# Reading a minibinder interface on a GntR family regulator

The target is a GntR family transcriptional regulator from Bacillota, or possibly one domain of it. The binding site is a patch of mostly hydrophobic side chains on helices and neighbouring loops, with charged residues around its edge.

Target sequence: MYQLDLHSRAPIYQQLKEKILRLIMAGAIGPGDPLPSVRVMARELGINPNTVAKAYQDLEKSGLIYSVAGKGSFISGEETLDRQVAVSVLDHLREAIREARSSGVDRQTALILIDEVYKEGNAQ

Starting minibinder, 66 residues: MTREERLYEAELARALRQVASGEKTYQEAYGLYIRLAFNSNDDLMSDVYYKVAMALLRIIEERLAQ

Predicted complex (target, then binder):
Amino acid sequence: MYQLDLHSRAPIYQQLKEKILRLIMAGAIGPGDPLPSVRVMARELGINPNTVAKAYQDLEKSGLIYSVAGKGSFISGEETLDRQVAVSVLDHLREAIREARSSGVDRQTALILIDEVYKEGNAQ
Amino acid sequence: MTREERLYEAELARALRQVASGEKTYQEAYGLYIRLAFNSNDDLMSDVYYKVAMALLRIIEERLAQ
Repeated sequence: MYQLDLHSRAPIYQQLKEKILRLIMAGAIGPGDPLPSVRVMARELGINPNTVAKAYQDLEKSGLIYSVAGKGSFISGEETLDRQVAVSVLDHLREAIREARSSGVDRQTALILIDEVYKEGNAQ
Repeated sequence: MTREERLYEAELARALRQVASGEKTYQEAYGLYIRLAFNSNDDLMSDVYYKVAMALLRIIEERLAQ
């Protein structure tokens, strides 16, 4: 018996980044809100503090969060946040398109899928 | 009131009762809700748990400022 299954998971630091992004997009955390400290997050999730630090560092580099010495890490201000969320979403889309292409999805098929997603009852 | 708001109020009330009873400190309750928020596979509940954690953090900060 054989199953075609994706049994590997994204690296934990990527999963943490994506969870934080999702919370931002849902409005559960917003501009100026604090994130848990690296130590607290690592303890509560049972993961290596370096993994949390990597995720926070990547989020800061992309502009989604900023750090204040002695105070911790915070969600970026509204204008920066809106722009950087869009950039992050487009990066994920780019990677998905690269993966589709390397798996044999031709350009025409990808474009049809885009049209289907954006379709709003368009008729001629 | 939305379903998310009702769930938030219920979870916050539960967290505050656990602290008032001495079952948990505010710090322990904060940590628990961070764990719940990030380990939940339910997006609605993840949002609810994180909002409860934020409320507990604000209480911790207010108590330290006194």

All structures and binding effects here are computed, not measured, so they may be mistaken. Each round makes one edit to the binder and compares it with the parent, the best design so far.

## Where helices 2 and 3 meet the target

Q: What does Y50R do in the binder's helix 3?

A: The modelled interface deteriorates sharply. The parent's Tyr50 rests against the target's Ile29 and hydrogen-bonds to the backbone of its Pro34. The arginine variant has no reliable placement, but a flexible, charged side chain is probably a poor substitute for a ring on this greasy surface.

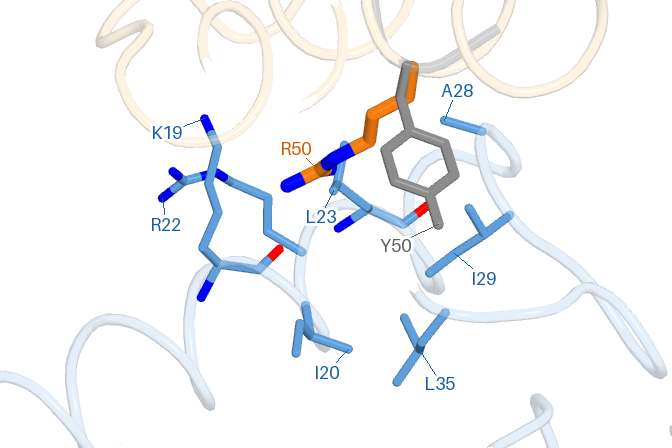
Y50R overlaid on the parent's pose near the target's Leu23, Ala28 and Ile29, with the old side chain gray, the new one orange and target residues blue. These views use one predicted model apiece and draw its polar contacts as dashes; the discussion ignores those that don't recur across predictions.

Q: How does F38L fare in helix 2?

A: Here the modelled interface deteriorates badly. The binder's Phe38 sits in a pocket lined by the target's Leu16, Lys19, Ile20, Leu23, Met41 and Leu45. Leucine is also hydrophobic but smaller, and may leave the pocket underfilled; its pose is uncertain.

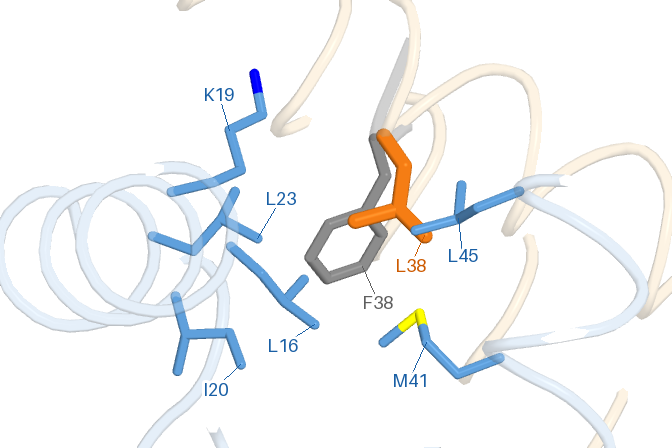
F38L overlaid on the parent's pose among the target's Leu16, Ile20, Leu23, Met41 and Leu45.

Q: What about R35K, one helical turn earlier?

A: The modelled interface holds about steady, and the parent stays. The binder's Arg35 lies against the target's Glu44 and forms a salt bridge with it. Lysine keeps the contact without the bridge, and the backbone hydrogen bond from the binder's Ala37 to the target's Lys19 also disappears. Neither bond seems essential.

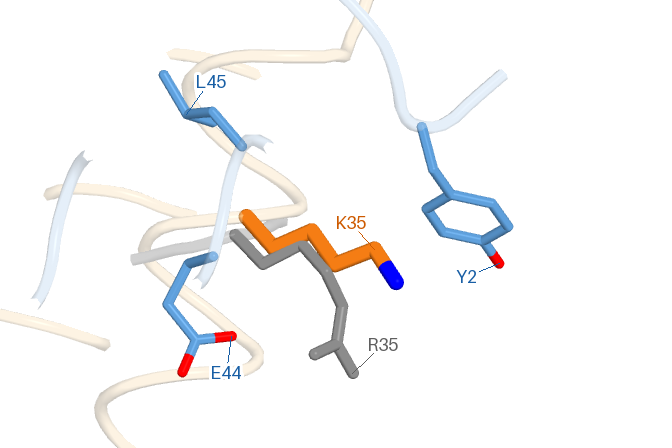
R35K beside the target's Tyr2, Glu44 and Leu45.

Q: What happens with F38M?

A: A large deterioration of the modelled interface follows. Methionine can bend to fit many cavities, but it lacks the broad, rigid face that Phe38 presents to the target's pocket. That is a plausible cause, though the variant cannot be placed with confidence.

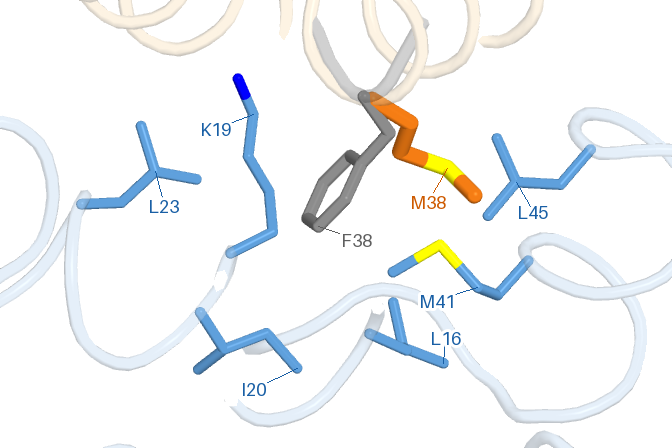
F38M overlaid on the parent's pose near the target's Leu16, Leu23, Met41 and Leu45.

Q: How does helix 3 respond to Y50P?

A: The modelled interface deteriorates steeply, and the pose becomes doubtful. Proline has no ring large enough to replace the tyrosine against the target's Ile29. It also lacks the backbone NH that a helix needs, so it may distort the binder itself.

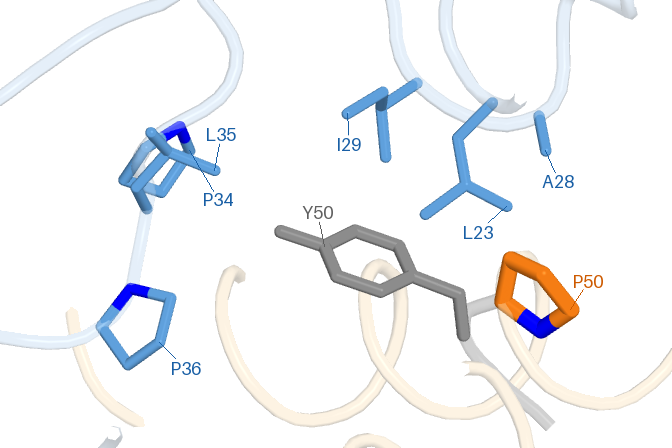
Y50P near the target's Leu23, Ile29, Pro34 and Pro36.

Q: What follows from A37G, near the end of helix 2?

A: The modelled interface deteriorates greatly, with no dependable pose. The binder's Ala37 bonds to the target's Lys19 through its backbone, which glycine could also do, so the contacts do not explain this. Glycine's flexibility may loosen the helix right beside Phe38.

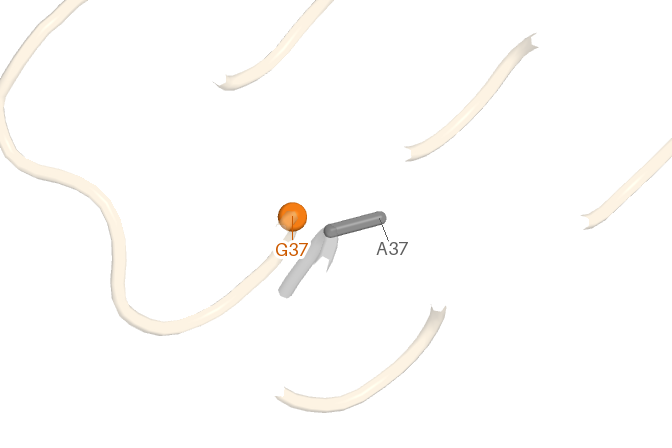
A37G, with no target residue near enough to be drawn.

Q: What does a larger ring, F38W, do?

A: It makes the modelled interface deteriorate severely. Phe38 is already closely surrounded, with the target's Leu16, Ile20 and Met41 among its neighbours, and tryptophan's double ring may not fit. With the variant's placement uncertain, crowding remains an inference.

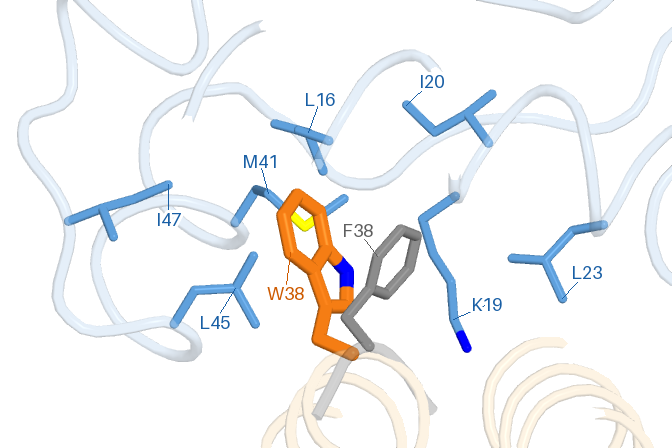
F38W overlaid on the parent's pose near the target's Leu16, Ile20, Met41, Leu45 and Ile47.

## Helix 2 in and around the pocket

Q: What comes of swapping isomers with I34L?

A: The modelled interface deteriorates, though less drastically. The binder's Ile34 leans on the target's Pro36. Leucine has the same volume but branches farther from the backbone, which may spoil that fit. No trustworthy pose is available to confirm it.

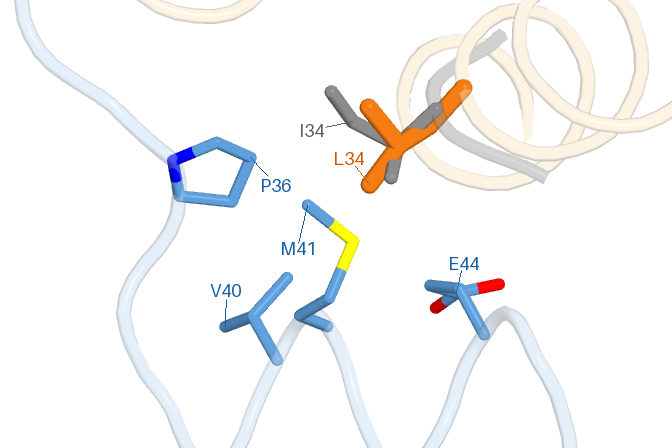
I34L near the target's Pro36, Val40, Met41 and Glu44.

Q: What effect does L32F have?

A: The modelled interface is essentially unchanged, so the edit is not kept. The binder's Leu32 only grazes the target's Glu44, and phenylalanine does the same. Extra hydrophobic bulk apparently has little to work with at this edge.

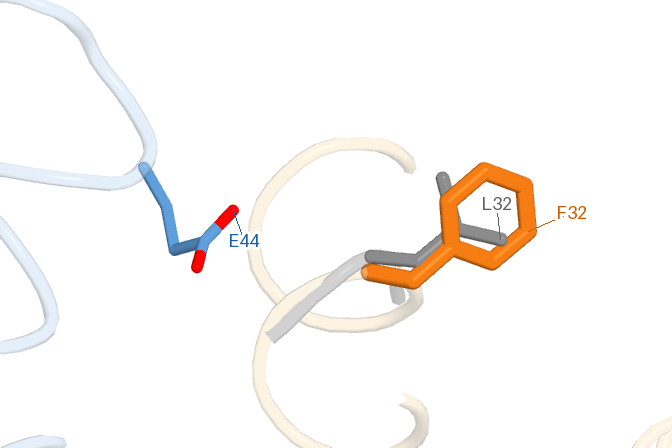
L32F beside the target's Glu44.

Q: And F38Y, which adds a single hydroxyl?

A: Once more the modelled interface deteriorates sharply, leaving the pose in doubt. The hydroxyl would lengthen the ring and bring a polar group among the target's Leu16, Ile20 and Met41. Together with leucine, methionine and tryptophan, this suggests a pocket selective for both shape and nonpolar character.

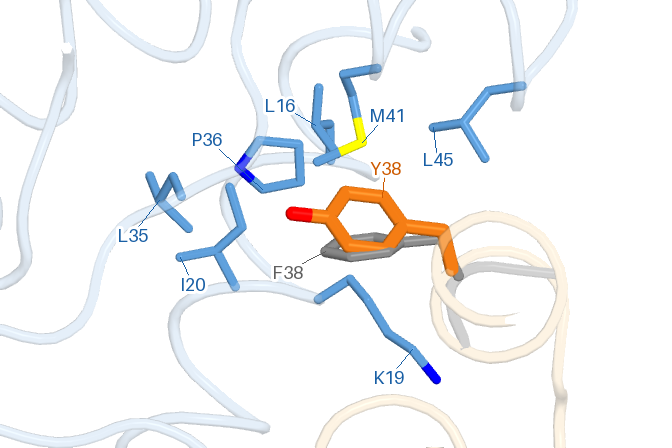
F38Y overlaid on the parent's pose near the target's Leu16, Ile20, Met41 and Leu45.

Q: Where does R35W lead?

A: To a modelled interface that deteriorates. Tryptophan cannot reproduce the salt bridge from the binder's Arg35 to the target's Glu44, but lysine lost that bridge at little cost. The likelier problem is a bulky, uncharged ring replacing a flexible, positive chain, although the variant's pose is unreliable.

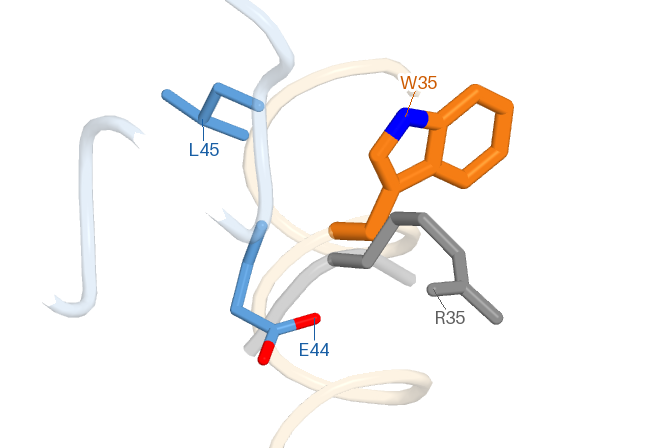
R35W beside the target's Glu44 and Leu45.

## Helix 3 along the target's loop

Q: What does Y50F do by removing a hydroxyl?

A: The modelled interface improves, and Y50F enters the parent. The hydrogen bond to the backbone of the target's Pro34 is gone, but the ring now meets the target's Leu23 as well as Ile29. The binder's Asp43 also settles against the target's Arg22. Nonpolar ring contact appears to be worth more here than the hydrogen bond.

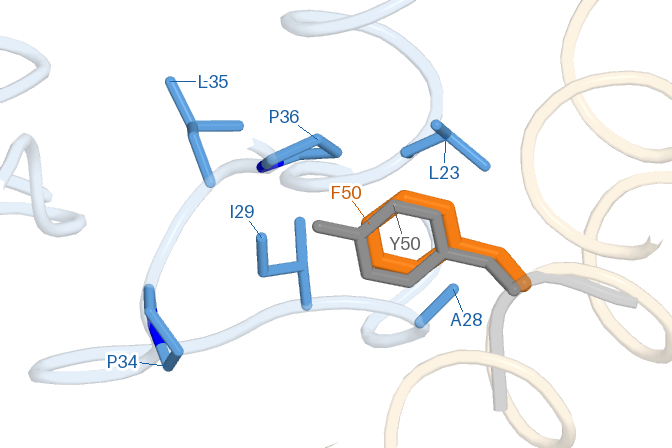
Y50F among the target's Leu23, Ala28, Ile29, Pro34 and Pro36.

Q: Starting from that parent, how does F50L fare?

A: The modelled interface deteriorates heavily. The binder's Phe50 spans the target's Leu23 and Ile29, whereas the leucine variant finds no convincing pose. Hydrophobicity alone seems insufficient, and the ring's size and flatness probably matter.

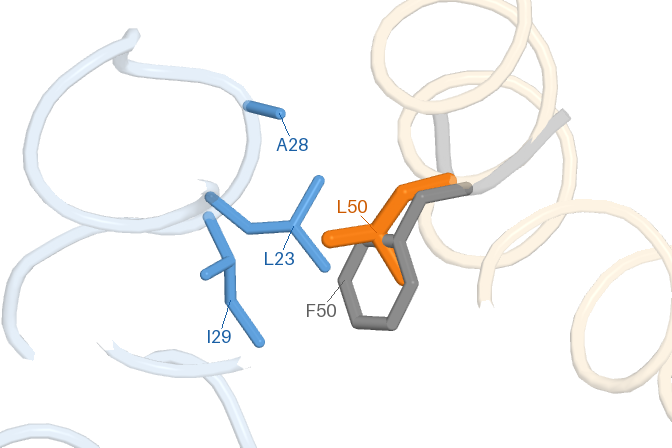
F50L near the target's Leu23, Ala28 and Ile29.

Q: What happens when D47A removes a charge from helix 3?

A: The modelled interface improves, and the edit is carried forward. In this parent, the binder's Asp47 forms a salt bridge with the target's Arg22 and presses against its Ala28. Alanine only brushes the target's Leu23, Ala26 and Ala28, and the binder's Asp43 loses its close packing with Arg22.

These lighter contacts do not explain the gain by themselves. Perhaps holding a carboxylate beside nonpolar residues costs more than the bridge repays, and alanine also suits a helix better.

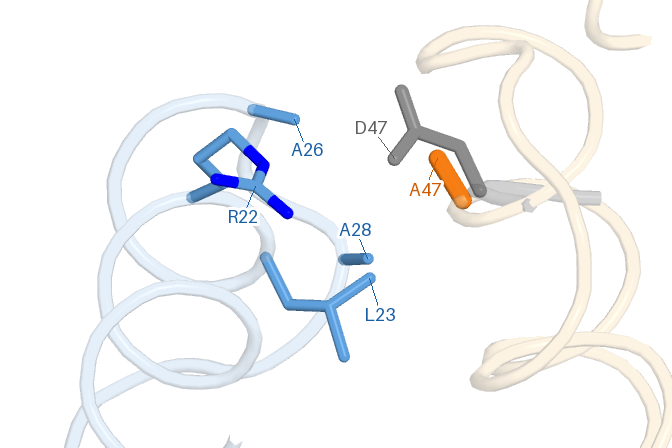
D47A beside the target's Arg22, Leu23, Ala26 and Ala28.

Q: What does M54K do farther along the helix?

A: With this edit the modelled interface improves, so it joins Y50F and D47A in the parent. The binder's Met54 was by now only skimming the target's Pro34. Lysine forms a salt bridge with the target's Asp33 and a hydrogen bond to the backbone of its Ala28, so a long, positive side chain appears to suit this polar rim. The bond from the binder's Ala37 to the target's Lys19 is lost, without cancelling the gain.

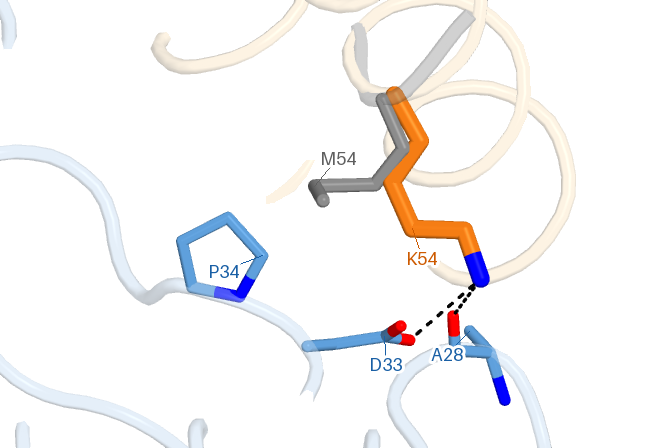
M54K near the target's Ala28, Asp33 and Pro34.

Q: How does F50L fare with Ala47 and Lys54 in place?

A: The modelled interface deteriorates, less severely than before, and Phe50 stays. The ring in this parent reaches the target's Leu23, Ala28, Ile29 and Pro36. Leucine keeps the others but falls short of Pro36, and the binder's Lys51 loses touch with the target's Ala28. This supports the idea that the patch needs a ring's reach.

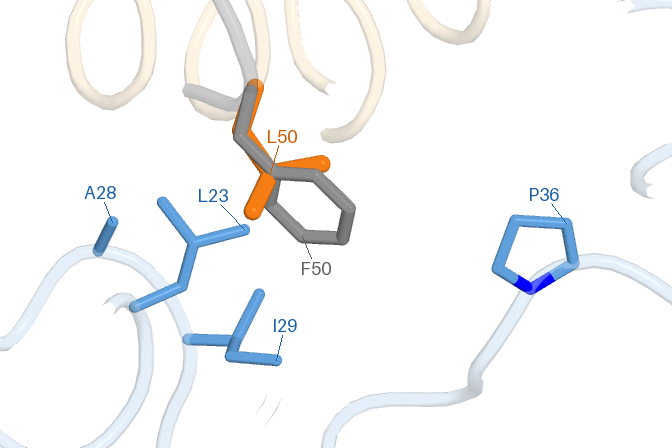
F50L near the target's Leu23, Ala28, Ile29 and Pro36.

## The whole interface

The best design is Y50F+D47A+M54K. Its modelled interface improves greatly on the starting design's, and its pose is predicted with confidence.

Final sequence: MTREERLYEAELARALRQVASGEKTYQEAYGLYIRLAFNSNDDLMSAVYFKVAKALLRIIEERLAQ

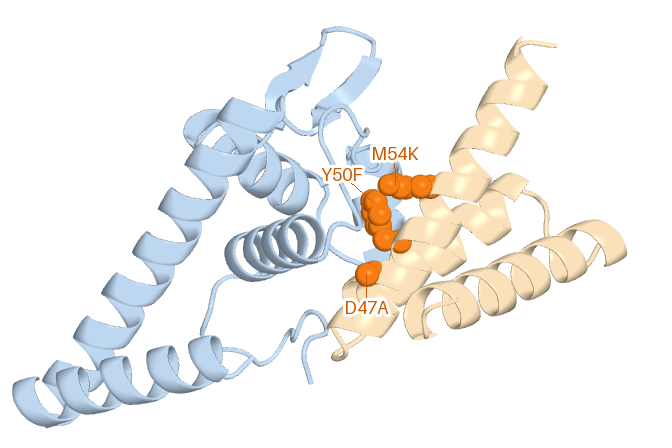
The final complex, with the target pale blue, the binder pale orange and side chains that differ from the start as orange spheres.

## What this target wants from a binder

The predictions favor an interface carried by phenylalanines at binder positions 38 and 50. Phe38 fills the pocket formed by the target's Leu16, Lys19, Ile20, Leu23, Met41 and Leu45, while Phe50 covers its Leu23, Ala28, Ile29 and Pro36. Beside them, the binder does best with isoleucine at 34 and alanine at both 37 and 47.

Around the rim, the predictions favor lysine at binder position 54, facing the target's Asp33, and arginine or lysine at 35, facing its Glu44. The binder's Ser40 and Ser46 hydrogen-bond to the target's Lys19, and its Asp43 pairs with the target's Arg22, but these positions were never varied.

The predictions argue against leucine, methionine, tryptophan or tyrosine at binder position 38, and against arginine, proline or leucine at 50. They also disfavor glycine at 37, leucine at 34 and tryptophan at 35. Next to the hydrophobic patch, a polar bond is not automatically worth keeping: the modelled interface improves on giving up both Tyr50's hydrogen bond and Asp47's salt bridge.